The target is a HigA-family addiction module antidote protein from Bacteroidales, or possibly one domain of it: MATYDFSNAIPYVPTHVGELINDELVASGLSVEQLSEKANIELIALNETISGKRQLSTEMALQIESVMGIPASLLLNIQIQYNSFLRRK

The starting binder is a nanobody: QVQLQESGGGLVQPGGSLRLSCAASGFTVSNYRMSWVRQAPGEGREWVSTIMSLIGLTYYADSVEGRFTIARDNVKNTLYLLMDSLKSDDTAVYYCARERFIYGIPRPDYWGQGTQVTVSS

The two are predicted to dock like this:
Amino acid sequence: MATYDFSNAIPYVPTHVGELINDELVASGLSVEQLSEKANIELIALNETISGKRQLSTEMALQIESVMGIPASLLLNIQIQYNSFLRRK
Amino acid sequence: QVQLQESGGGLVQPGGSLRLSCAASGFTVSNYRMSWVRQAPGEGREWVSTIMSLIGLTYYADSVEGRFTIARDNVKNTLYLLMDSLKSDDTAVYYCARERFIYGIPRPDYWGQGTQVTVSS
Repeated sequence: MATYDFSNAIPYVPTHVGELINDELVASGLSVEQLSEKANIELIALNETISGKRQLSTEMALQIESVMGIPASLLLNIQIQYNSFLRRK
Repeated sequence: QVQLQESGGGLVQPGGSLRLSCAASGFTVSNYRMSWVRQAPGEGREWVSTIMSLIGLTYYADSVEGRFTIARDNVKNTLYLLMDSLKSDDTAVYYCARERFIYGIPRPDYWGQGTQVTVSS
């Protein structure tokens, strides 16, 4: 398998906040159900947020931070940038 | 162990079509942002296309938009690049890459050895 570094070849494209949340869930071995329980987030609301059907609220961002350590401000800023991109396109 | 293996390249005439495959093992393709990147002889690497994890929205470089389609098959755990209306400028080695998020920034962490696409008149 080649070990060629492509980090400079991929431009910034928009990120949905659910991608970041799911990336951390997969990396830590935590299921969305476990996050829902540990963070006291209603499961349907969390799933809709991750899948892009619901906007991430400040309250939910703080709840996710409390369990996963991802700064709530990072989650919210990614959502703002994503929504801004969709409006321009 | 994470592995990516590209295939499906070959020699094709201008205006022809090819489908590239990127067989993934050790991870589920739909859980990661995935990209195609190409490199022509004597040139830098050029981003081709990206598919987002989960929701699967797709993005393309201006040079290939309307001609190429990125897709994934979750049953076969495989990423595809469907290439139509090929031009000599598309001649390159094509690589698929998996991305992780580092402080909210997607960055490639694994890629394959590539597959050669040659478009000759």

The site combines an N-terminal stretch of the target, from Thr3 to His16, with a helix bearing Glu19, Asn22 and Asp23. The nanobody's framework lies against the N-terminal stretch, while all three CDR loops reach the helix. Residues are numbered sequentially along each chain, not by an antibody scheme. All structures and outcomes here are computed, not measured. Each mutant is compared with the parent sequence, meaning the best design up to that point.

The first mutant, Pro106Ala in CDR3, ranks about level with the parent sequence. Proline only grazes target Thr15 and alanine makes no steady contact, so there appears to be little direct interaction to lose. Proline is retained.

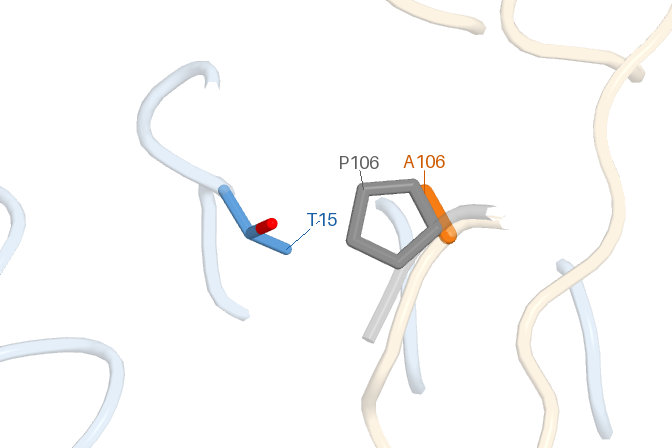
Pro106Ala beside target Thr15, with the old side chain in gray, the new one in orange and target residues in blue. Each close-up shows one of several predicted models, with close polar atoms joined by dashes; a bond that most other predictions lack is treated as absent in the text.

Glu99Asp, also in CDR3, is predicted to weaken binding greatly. Glutamate rests against target Ile10, whereas the aspartate mutant cannot be placed on the target with confidence. Since the charge is unchanged, the shorter reach may be responsible.

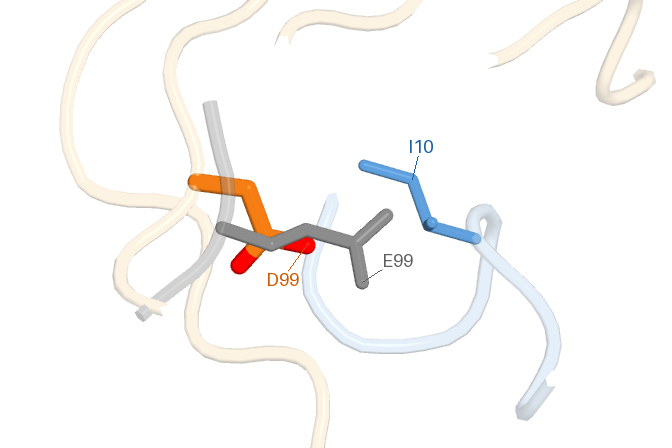
Glu99Asp beside target Ile10.

With Met52Thr in CDR2, predicted affinity rises. Methionine lies against target His16 and Glu19, and threonine keeps only the Glu19 contact. Elsewhere, binder Leu57 meets target Tyr82, binder Arg33 gains a hydrogen bond to the backbone of target Val13, and binder Arg100 trades packing against target Asp23 for a salt bridge to Glu24. The smaller residue may let its neighbors settle more favorably. This mutant becomes the parent sequence.

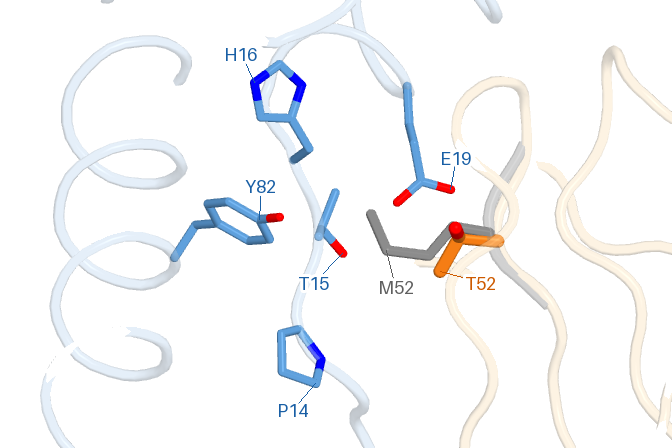
Met52Thr with target Pro14, Thr15, His16, Glu19 and Tyr82.

Phe101Met in CDR3 ranks lower. Both residues contact target Thr15, Glu19, Leu20 and Asp23, and both hydrogen-bond to Asp23 through their backbone, although binder Pro108 loses touch with target Phe6. A flexible methionine may fill this space less well than a rigid aromatic ring.

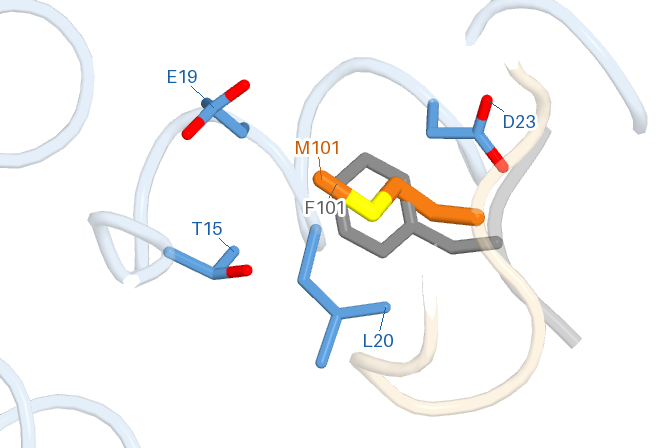
Phe101Met among target Thr15, Glu19, Leu20 and Asp23.

Gly104Pro brings a large predicted loss. This CDR3 glycine brushes target Leu20, Leu74 and Ile78. In the mutant, both the proline and binder Tyr103 press against Leu74, but the framework loses contacts with target Asp5 and Phe6. Proline restricts the backbone, and an altered loop shape could cost more than the added packing returns.

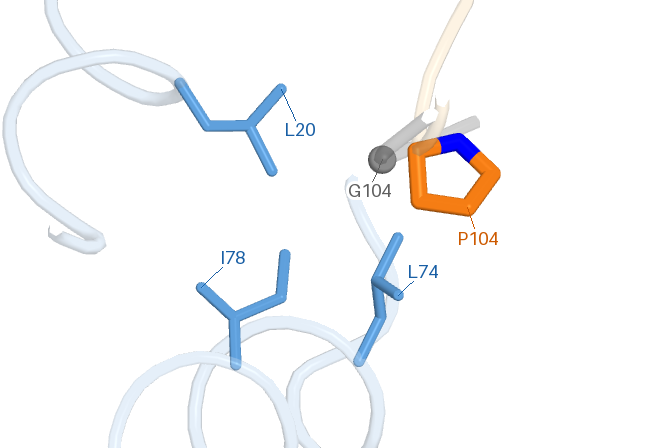
Gly104Pro near target Leu20, Leu74 and Ile78.

Predicted affinity falls sharply with Arg100Phe in CDR3. Arginine forms salt bridges with target Asp23 and Glu24, while phenylalanine scarcely reaches Asp23. The likely cause is that an acidic patch of the helix loses its positive partner.

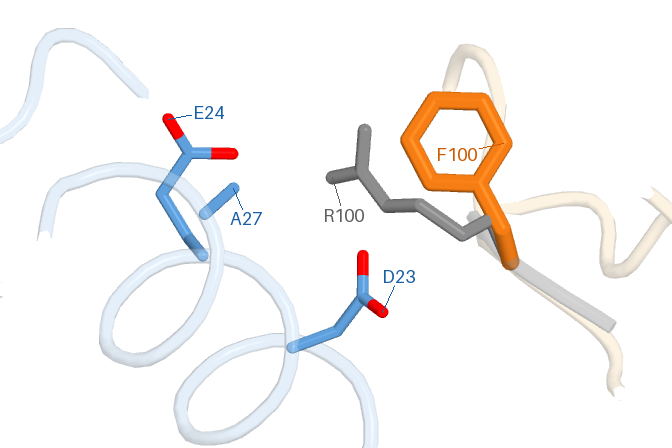
Arg100Phe with target Asp23, Glu24 and Ala27.

The CDR2 mutant Thr50Trp ranks far below the parent sequence. Threonine lightly touches target Ile10 and Val13, and with tryptophan no reliable arrangement of the complex emerges. There is probably too little room for an indole ring: a light contact need not mean an empty cavity.

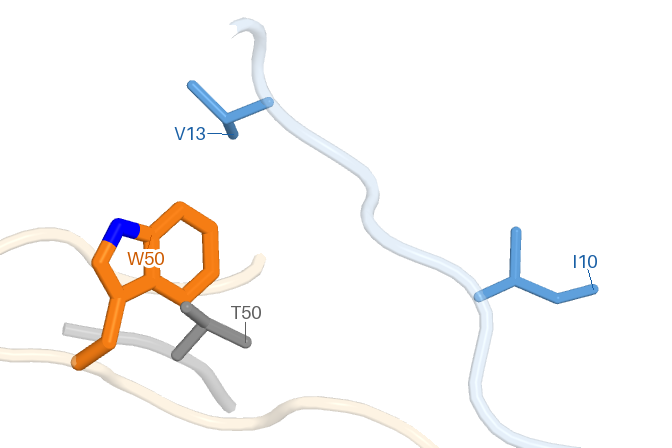
Thr50Trp beside target Ile10 and Val13.

Asn31Gln in CDR1 is predicted to weaken binding. Both amides lie against target Val26, but only asparagine hydrogen-bonds to target Asn22. The extra methylene presumably carries the amide out of position. Binder Arg33 also loses its bond to the backbone of target Val13.

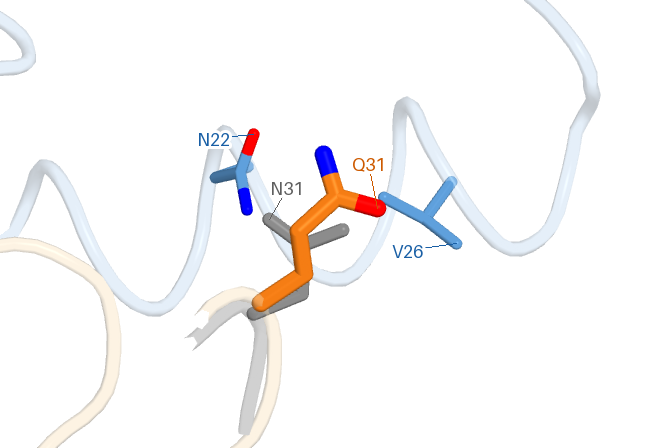
Asn31Gln with target Asn22 and Val26.

Arg33Gly, in the same loop, gives a predicted loss. On the target, arginine hydrogen-bonds to Thr15 and the backbone of Val13 and Pro14, and forms a salt bridge with Glu19. Glycine holds none of these, and a new hydrogen bond from binder Thr52 to Glu19 apparently does not make up for them.

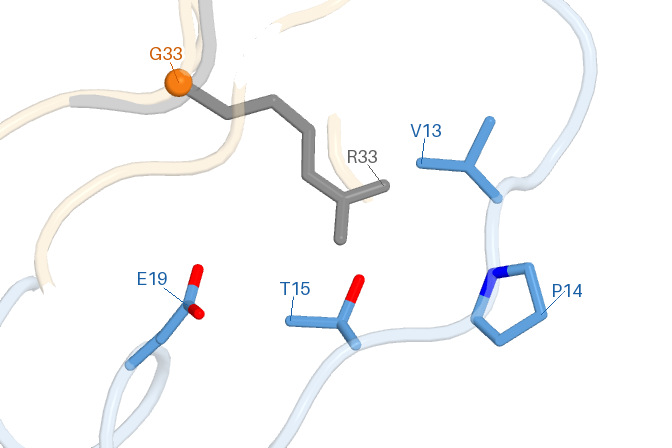
Arg33Gly with target Val13, Pro14, Thr15 and Glu19.

Tyr59His in CDR2 leaves predicted affinity essentially unchanged. Either ring lies against target Val13, Pro14 and Phe85, which suggests that this surface accepts a smaller aromatic side chain. Some contacts elsewhere lapse without evident cost, including the salt bridge from binder Arg100 to target Glu24. Tyrosine stays.

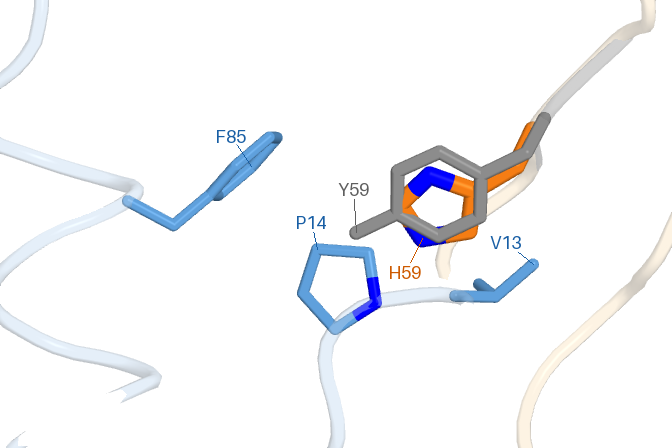
Tyr59His against target Val13, Pro14 and Phe85.

Phe101Lys ranks far lower. Phenylalanine nestles among target Thr15, Glu19, Leu20 and Asp23, but the lysine mutant yields no trustworthy model from which to read contacts. Despite the nearby acids, this position seems to call for nonpolar bulk, and burying a charge here may be costly.

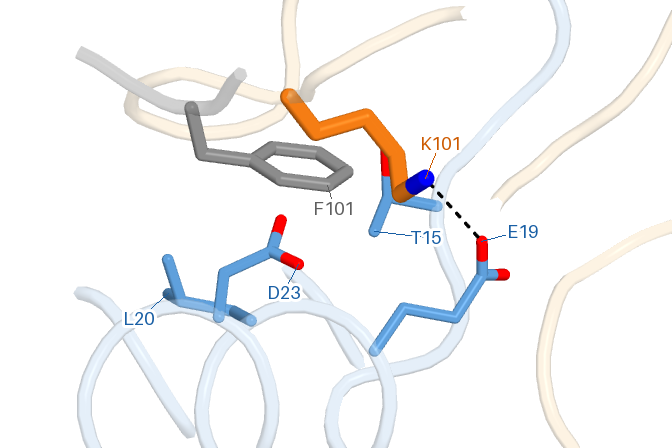
Phe101Lys with target Thr15, Glu19, Leu20 and Asp23.

Glu99Phe is predicted to strengthen binding. Where glutamate meets target Ile10, phenylalanine meets target Tyr4, as binder Pro108 now does too. Binder Arg100 regains its packing against target Asp23, although some other contacts are lost, including that of framework Val37 with target Ile10. Taken with the aspartate mutant, this suggests that a large, uncharged side chain suits these hydrophobic neighbors. The mutation joins Met52Thr in the parent sequence.

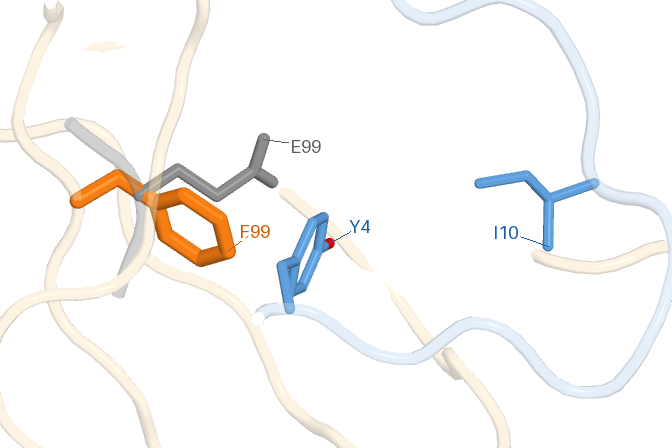
Glu99Phe with target Tyr4 and Ile10.

Predicted affinity falls with Arg33Lys. Lysine preserves the salt bridge to target Glu19 but gives up the packing against Val13 and the hydrogen bonds to Pro14 and Thr15. Charge alone thus seems insufficient, as a single amine cannot reproduce the spread of donors on arginine's guanidinium group.

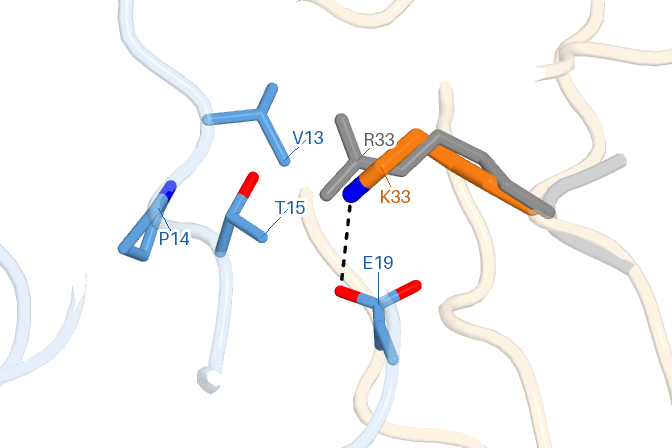
Arg33Lys with target Val13, Pro14, Thr15 and Glu19.

Pro106Gly produces a large predicted loss. Proline in this parent sequence only skims target Tyr4, and glycine has no lasting contact, so the contacts do not explain the result. Alanine is tolerated here, albeit in an earlier parent sequence, so glycine may make CDR3 too flexible.

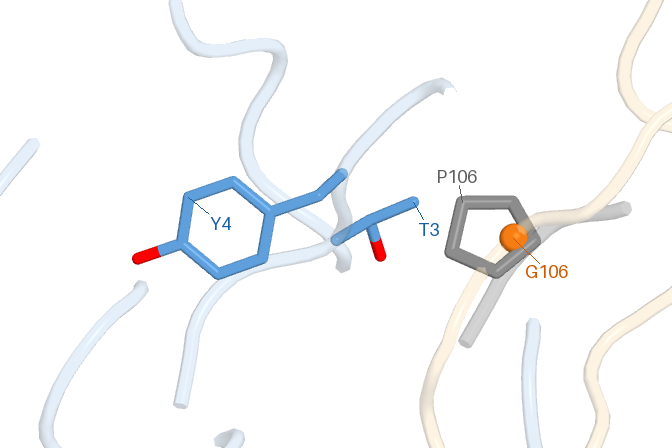
Pro106Gly near target Thr3 and Tyr4.

Arg33Val is predicted to weaken binding severely. Arginine's network with target Val13, Pro14, Thr15 and Glu19 gives way to a faint touch on Glu19, and the nanobody shifts on the target, with binder Thr52 picking up a hydrogen bond to Glu19. Glycine also loses the network, yet costs less in an earlier parent sequence, so valine's branched shape may add a penalty of its own.

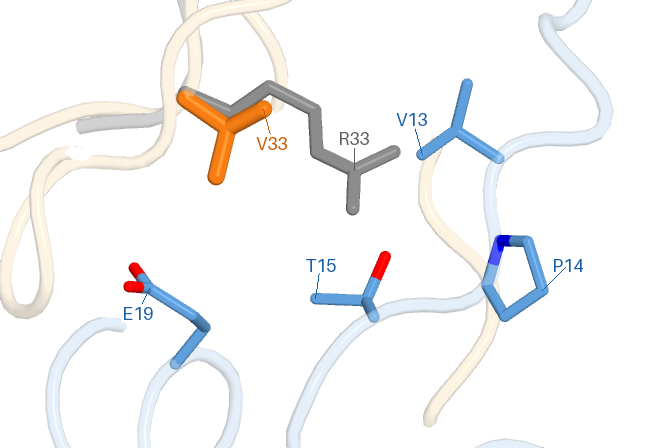
Arg33Val with target Val13, Pro14, Thr15 and Glu19.

Leu54Val in CDR2 ranks higher. Valine keeps leucine's contact with target Asn22 and adds one with target Ile50. The shorter side chain, branched closer to the backbone, appears to fit this surface more snugly. The mutation is carried into the parent sequence.

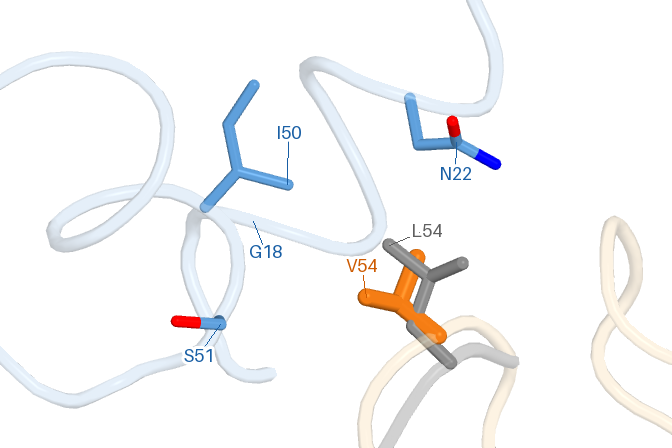
Leu54Val with target Gly18, Asn22, Ile50 and Ser51.

Tyr103Asp in CDR3 makes no appreciable difference to the ranking. Both residues only graze target Leu74, which may be why so great a change in size and charge matters so little. The parent sequence keeps its tyrosine.

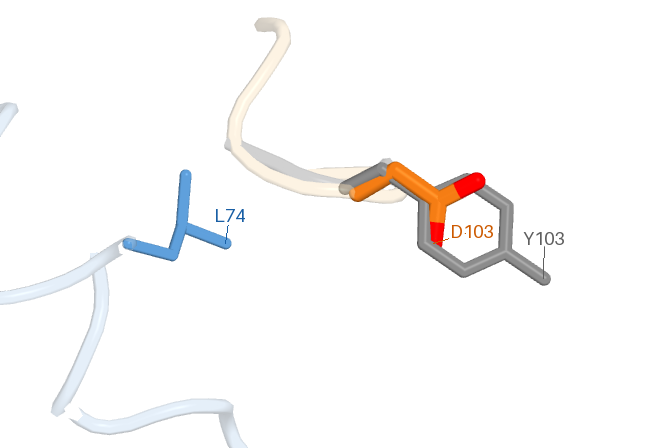
Tyr103Asp beside target Leu74.

The best design overall combines Met52Thr, Leu54Val and Glu99Phe. It ranks far higher than the starting nanobody, and its interface is predicted with confidence.

Its sequence is: QVQLQESGGGLVQPGGSLRLSCAASGFTVSNYRMSWVRQAPGEGREWVSTITSVIGLTYYADSVEGRFTIARDNVKNTLYLLMDSLKSDDTAVYYCARFRFIYGIPRPDYWGQGTQVTVSS

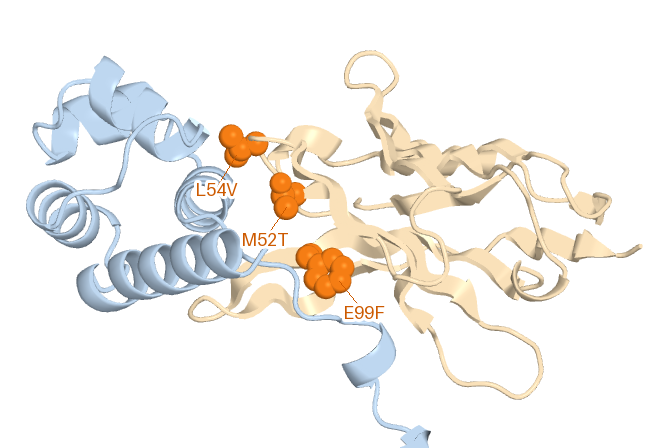
The final complex, with the target in pale blue, the binder in pale orange and the side chains from Met52Thr, Leu54Val and Glu99Phe as orange spheres.

Against this target, the predictions favor a binder that meets the acidic helix with well-placed polar groups: Arg33 joining target Glu19 to the preceding loop, Arg100 pairing with target Asp23, and Asn31 bonding to target Asn22. They favor aromatic bulk at binder position 101, against target Leu20 and its neighbors, and at position 99, where phenylalanine rests on target Ile10 in the final model. In CDR2 they prefer compact threonine at 52 and valine at 54, and accept either tyrosine or histidine at 59.

The same predictions argue against removing either arginine, even for lysine at 33, and against lengthening the amide at 31, crowding position 50 with tryptophan, shortening 99 to aspartate, or placing methionine or lysine at 101. Binder position 103 tolerates aspartate, but sparse contact does not always mean freedom to mutate. Proline at 104 and glycine at 106 are both strongly disfavored, probably because the shape of CDR3 matters along with the side chains it presents.